Client: The target is a bacterial protein, Plasmid stabilization system.

Target sequence: MVIWTKSAEADLRGIHDFISHNSKFYAKRVVQDIREKSDKLEIHPFIGRVVAEIGDNSIREISIYSYRIIYQLTEQQTFILTIAHKRQSLTL

Starting nanobody, numbered sequentially: QLQLVESGGGLVQAGGSMRLSCAASGTISNYFMGWHRQAPGKQRELVAKIYKKIKVYDDSVKGRFTISRDNTKNTVYLQMNSLKVEDTAVYYCAADDVGSGDGDYWGQGTQVTVSS

The predicted pose of the binder on its target:
Amino acid sequence: MVIWTKSAEADLRGIHDFISHNSKFYAKRVVQDIREKSDKLEIHPFIGRVVAEIGDNSIREISIYSYRIIYQLTEQQTFILTIAHKRQSLTL
Amino acid sequence: QLQLVESGGGLVQAGGSMRLSCAASGTISNYFMGWHRQAPGKQRELVAKIYKKIKVYDDSVKGRFTISRDNTKNTVYLQMNSLKVEDTAVYYCAADDVGSGDGDYWGQGTQVTVSS
Repeated sequence: MVIWTKSAEADLRGIHDFISHNSKFYAKRVVQDIREKSDKLEIHPFIGRVVAEIGDNSIREISIYSYRIIYQLTEQQTFILTIAHKRQSLTL
Repeated sequence: QLQLVESGGGLVQAGGSMRLSCAASGTISNYFMGWHRQAPGKQRELVAKIYKKIKVYDDSVKGRFTISRDNTKNTVYLQMNSLKVEDTAVYYCAADDVGSGDGDYWGQGTQVTVSS
């Protein structure tokens, strides 16, 4: 089961709003694509790679467009933690 | 029911530094903790957030602000350096329960005013 944190939902809303300045149609397409790619993690939770800068095997990422979808695996669930643009800092 | 109390705000001159604290009434280790701010006439915006070793910053504060946490004290900090007048806002602490996906919790906010 894929669970979105409120923080990740807010990230997605921010992405939509940013892109909507140029095209609301494209903003909706990008948001839909991010959700669809994230939904695949229910079936294929290990398809992402471990986030190198964190070094925690349970925290992984998949990419779509210029975005990184950062997620965490537990024994029972997959949590979408945050969606970061490749230019945004993920720091330790 | 997690309660959050911000402290450390006040008046500071541009170029100065200030540290905000957010004390939580319970364990924060499984929360995505964050600082948001709302300037007059603007919408509330994310400043920084932290979960375990993951830190995310808004581009406008990158390199100037540092978020950190102390799980043993259930406290989150925002170190703000090189403050600018545009950093003037009410700063809110927020907590998003990663495990449940259900509650988010907010503090009452603390005013930060940066004078030129």

Consultant: Every structure and change in binding here is a computed prediction, not a measurement.

Client: What happens with K to T at position 49 and V to L at position 56, in the nanobody's CDR2?

Consultant: This mutant scores below the starting design, which remains the running best. K49 formed a salt bridge with target D11 and hydrogen bonds with target S7 and T82, while V56 only grazed the surface. Threonine is short and uncharged, so losing those bonds is a plausible cause, but the mutant cannot be placed reliably.

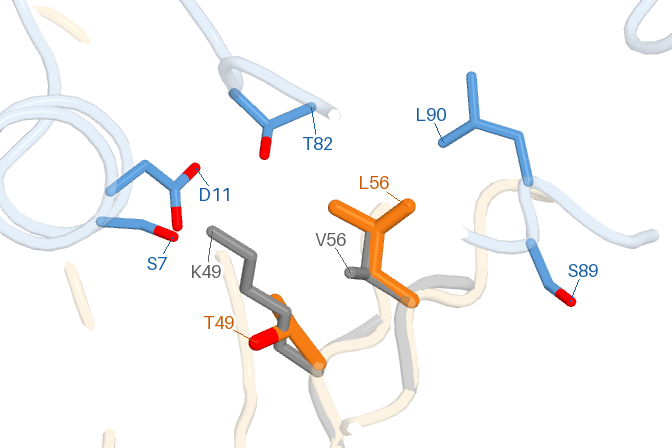
K to T at 49 and V to L at 56, overlaid on the earlier pose, with old side chains gray, new ones orange, and target S7, D11, T82, S89 and L90 blue. Only one of the repeated predictions is pictured each time, with dashes for its possible hydrogen bonds; the description keeps to bonds found in a majority of the models.

Client: And I to L at position 54, with D to E at position 102 in CDR3?

Consultant: It scores about level, so neither edit is kept. Leucine still rests against the target's own I54 and trades target I59 for L90, apparently an even hydrophobic exchange. Either acid at 102 merely brushes target K6.

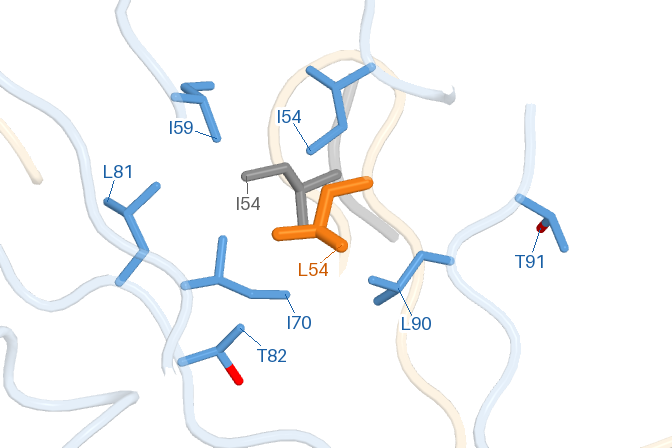
I to L at 54, among target I54, I59 and L90.

Client: What about K to F at both positions 49 and 55?

Consultant: That is predicted to diminish binding. K55 lay against target T91 and L92, pairing its backbone with T91. The new pose is uncertain, but phenylalanine at 49 cannot replace the salt bridge to target D11, which may explain the decline.

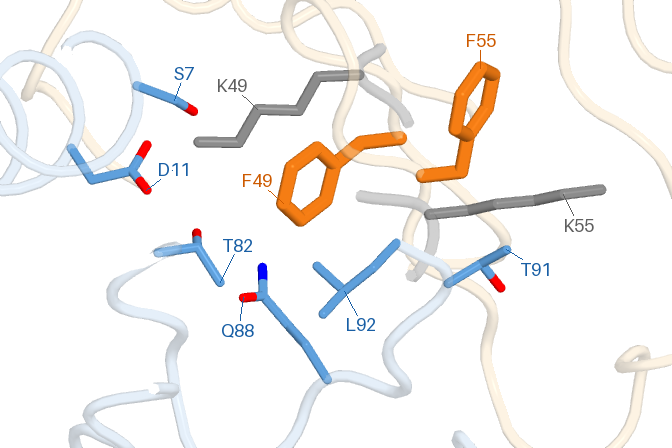
K to F at 49 and 55, with target D11, T82, T91 and L92.

Client: How about Y to Q at position 51, K to V at position 55 and V to F at position 98?

Consultant: The mutant is inferior by the score. Y51 hydrogen-bonded to target Q72 and, together with V98, covered target L81. Removing one ring and adding another might spoil that fit, though without a dependable pose no single edit can be blamed.

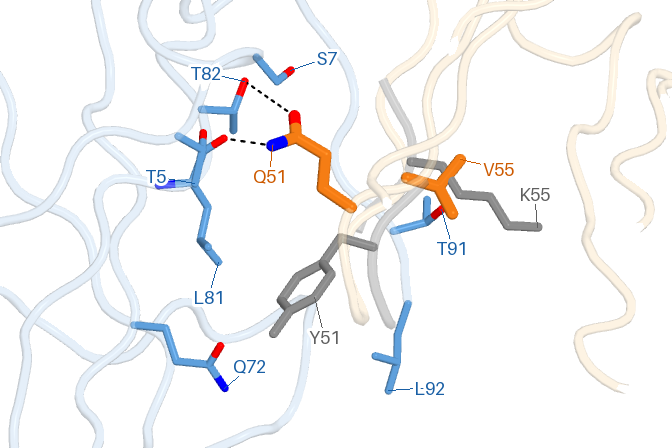
Y to Q at 51 and K to V at 55, with target Q72, L81, T91 and L92.

Client: What does K to T at position 55 do alone?

Consultant: Predicted binding is essentially unchanged, and the starting design stays. Threonine gives up packing against target T91 and L92 but still bonds to the T91 backbone, while binder K62 gains a hydrogen bond to the backbone of target R87. The charge at 55 seems dispensable.

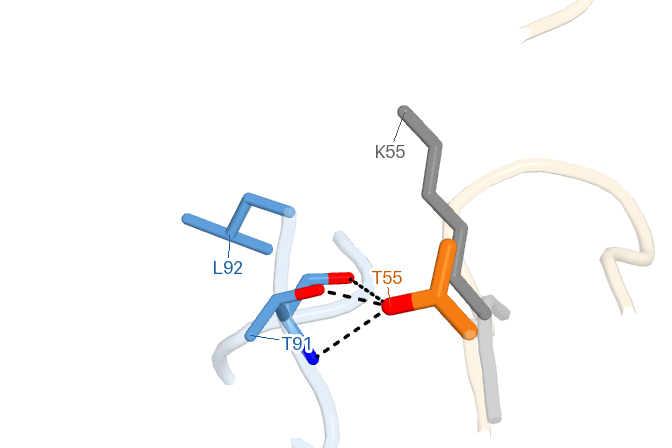
K to T at 55, beside target T91 and L92.

Client: And Y to W at position 51, D to E at position 96 and G to A at position 99?

Consultant: Together they score below the running best. D96 hydrogen-bonded to the backbone of target K6 and S7, and G99 skimmed target Q77 and F79. All three edits add bulk, so crowding is possible, but there is no trustworthy pose to confirm it.

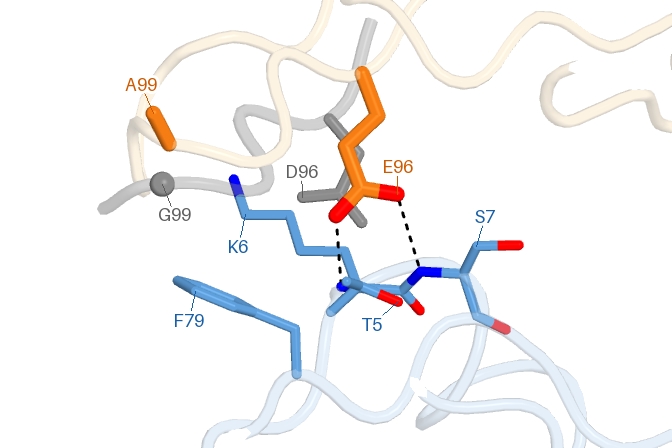
D to E at 96 and G to A at 99, with target T5, K6, S7 and F79.

Client: What about K to I at position 55 with D to G at position 97?

Consultant: This pair is predicted to boost binding and becomes the running best. The backbone at 55 now pairs with target L90 instead of T91, and binder Y51 settles against target Q72. D97 had no lasting contact, whereas glycine lightly touches target T5. A hydrophobic residue at 55 or a more flexible CDR3 could be responsible.

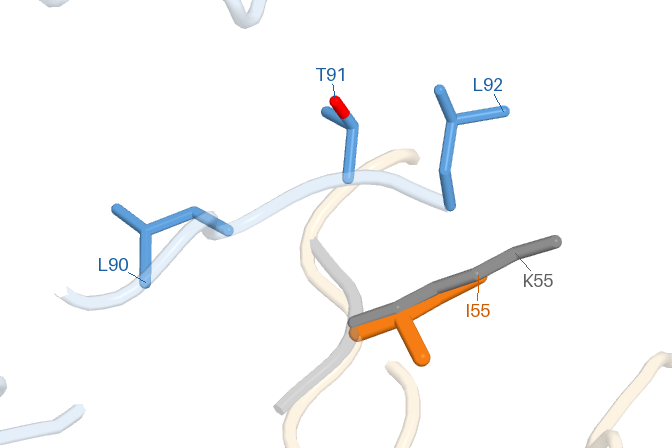
K to I at 55, beside target L90, T91 and L92.

Client: How does D to N at position 96 fare?

Consultant: It scores above the running best and is carried forward. Aspartate contacted target T5 and K6 and bonded to the K6 and S7 backbone; neutral asparagine simply leans on S7, and the pose shifts. Binder K53 reaches target L92, V56 meets target Q88, and I55 pairs with the backbone of target T91. Meanwhile K49 loses its bond to target S7, and Y51 lets go of target Q72. The benefit probably comes from this overall reseating.

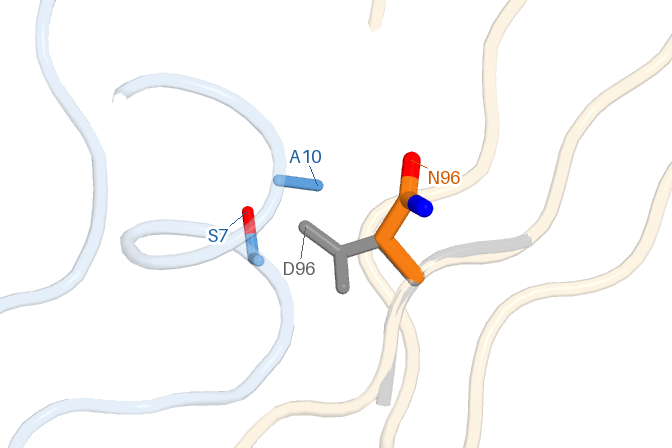
D to N at 96 near target S7 and A10, with the old binder overlaid on the new pose.

Client: And N to D at position 30, K to E at position 52 and D to T at position 104?

Consultant: The mutant is superior by the score, and all three edits are kept. Positions 30 in CDR1 and 52 in CDR2 make no stable contact before or after. D104 had a salt bridge with target R13, while threonine only grazes target K6 and A10. These contacts do not explain the gain.

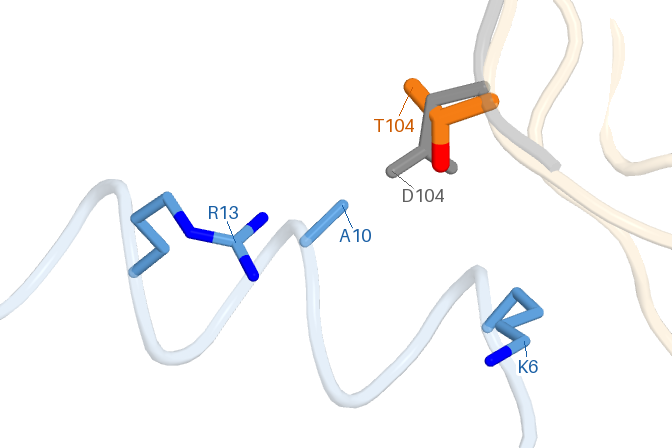
D to T at 104, with target K6, A10 and R13.

Client: What comes of D to L at position 58?

Consultant: The edit is predicted to diminish binding and is dropped. Both residues hardly reach target R87 and Q88, although binder D59 gains a hydrogen bond to the backbone of target S89. Perhaps an acid suits the neighborhood of that arginine better than a hydrophobic group does.

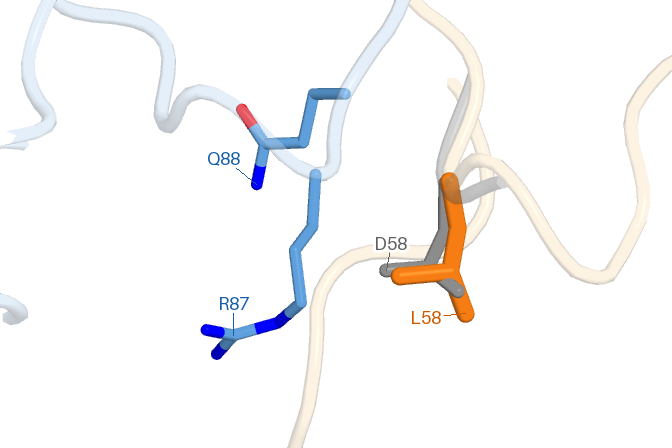
D to L at 58, near target R87 and Q88.

Client: How about G to A at position 101 with G to N at position 103?

Consultant: That mutant scores below the running best. Both CDR3 glycines brushed target K6; asparagine still does, and alanine drifts out of steady contact. Such faint contacts explain little, though the loop may need glycine's backbone freedom.

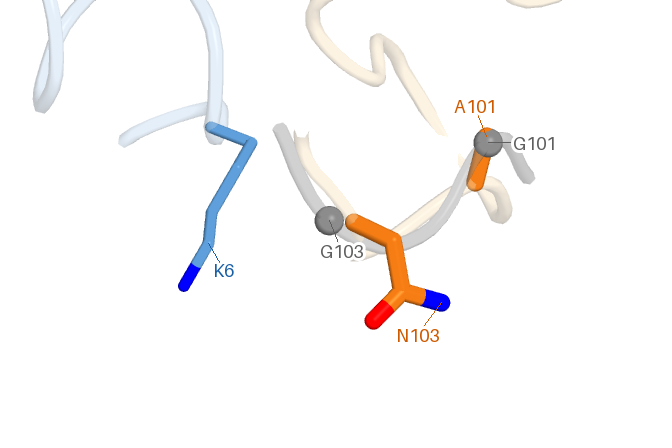
G to A at 101 and G to N at 103, near target K6.

Client: And K to L at position 53, N to G at position 96 and G to S at position 103?

Consultant: It is far inferior by the score. K53 lay across target I54, I59 and L92 and formed a salt bridge with target D56. Leucine cannot supply that charge, and glycine removes the side chain at 96, beside target S7. Either loss could matter, but the mutant's placement is too uncertain to tell.

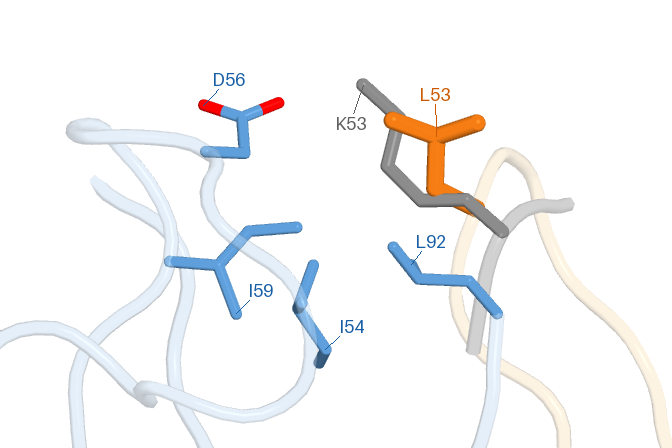
K to L at 53, among target I54, D56, I59 and L92.

Client: What about K to R at position 53 with D to N at position 58?

Consultant: These edits are predicted to diminish binding. Arginine keeps contact with target L92 and bonds to the backbone of target I54, but loses the D56 salt bridge and the I59 contact. Positive charge alone may therefore not suffice. N58 remains peripheral, yet it removes the same acid as the earlier leucine edit and could share the blame.

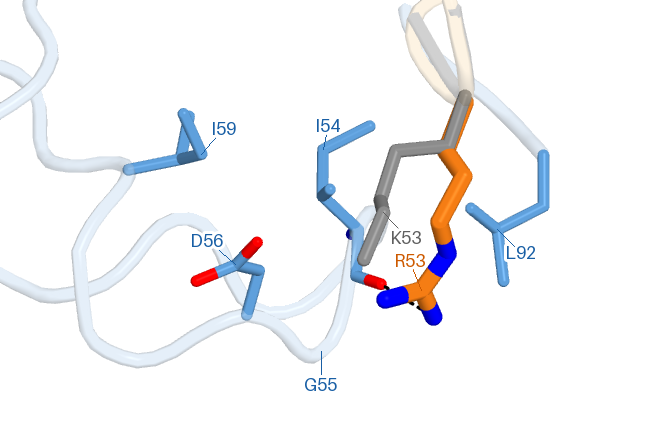
K to R at 53, with target I54, D56, I59 and L92.

Client: How do F to W at position 32 and Y to Q at position 57 fare?

Consultant: They score far below the running best. F32 in CDR1 nestled against target S7, L81 and T82; tryptophan exchanges the L81 packing for a bond to its backbone. Glutamine keeps the backbone pairing with target S89 but loses tyrosine's contact with T91. Binder positions 53, 54 and 55 also lose packing, suggesting that one or both edits unsettle CDR2.

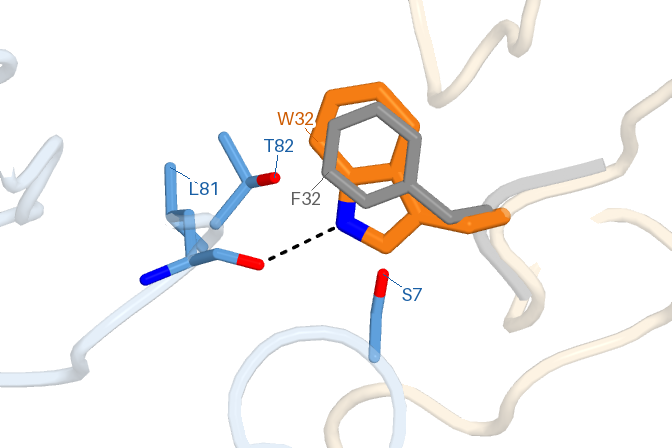
F to W at 32, against target S7, L81 and T82.

Client: And I to L at position 55 with S to F at position 100?

Consultant: This mutant scores above the running best and replaces it. Leucine, like isoleucine before it, pairs with the backbone of target T91 and rests on T91 and L92. Neither residue at 100 holds a steady contact. Leucine's shape may fit better, but the contacts do not reveal which edit helps.

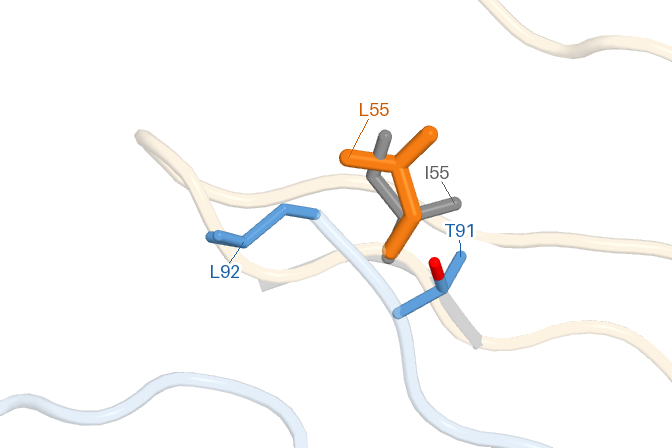
I to L at 55, beside target T91 and L92.

Client: What does L to Q at position 55 do?

Consultant: It is inferior by the score, so leucine stays. Glutamine preserves the backbone bond and the contact with target L92, but no longer packs against T91. This single edit suggests that leucine's nonpolar fit matters in the present pose, although threonine shed packing without cost in the starting design.

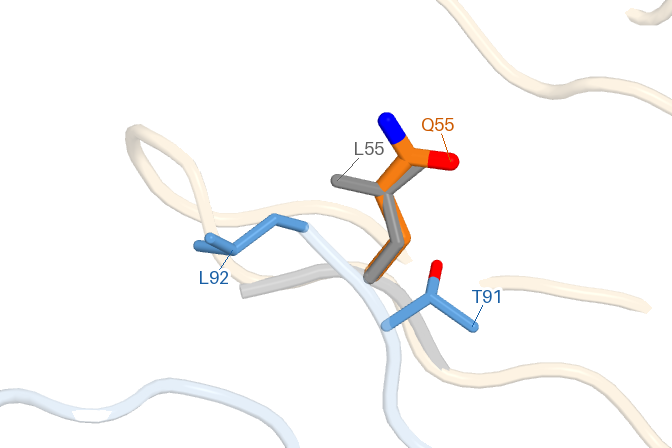
L to Q at 55, beside target T91 and L92.

Client: And L to I at position 55 with V to I at position 56?

Consultant: The pair is predicted to diminish binding and is not kept. Position 56 sits on target L90 either way, but binder residues 55 and 53 both lose touch with target L92. Isoleucine at 55 reached L92 in an earlier design, so the trouble may lie in the combination or the extra bulk at 56.

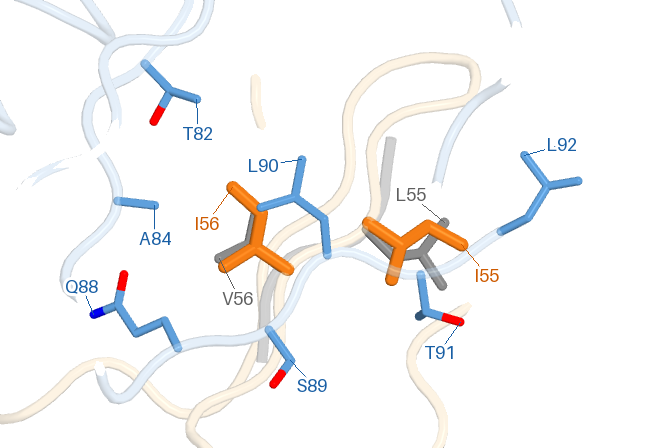
L to I at 55 and V to I at 56, with target L90, T91 and L92.

Client: Which design is best overall?

Consultant: The mutant that introduced L55 and F100, which also carries D30, E52, N96, G97 and T104. It scores far above the start, and its interface is modelled with confidence.

Its sequence: QLQLVESGGGLVQAGGSMRLSCAASGTISDYFMGWHRQAPGKQRELVAKIYEKILVYDDSVKGRFTISRDNTKNTVYLQMNSLKVEDTAVYYCAANGVGFGDGTYWGQGTQVTVSS

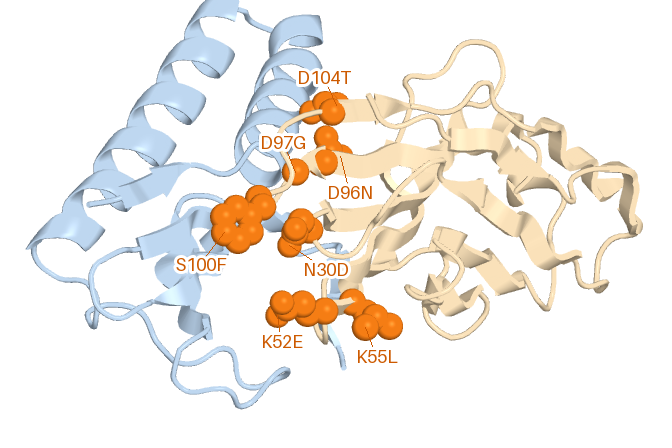
The whole final complex, with the target pale blue, the binder pale orange and side chains that differ from the start as orange spheres.

Client: What does this target want from a binder?

Consultant: The predictions favor backbone pairing along the target's C-terminal stretch, with binder L55, Y57 and D59 bonding to target T91, S89 and R87. Nonpolar side chains pack alongside: isoleucine or leucine at 54, leucine at 55 and valine at 56. Lysines at 49 and 53 meet target D11 and D56, and F32 covers target S7, L81 and T82. In CDR3, neutral asparagine is preferred to aspartate at 96, next to a glycine at 97 whose backbone bonds to target K6 and S7. Framework Q43 and K62 add contacts with target H21 and S89.

The predictions disfavor glutamine at 55 and leucine at 58. They also argue against replacing K49 or K53, the rings at 32, 51 and 57, or the glycines at 99, 101 and 103, though those cautions rest on mutants with several edits at once.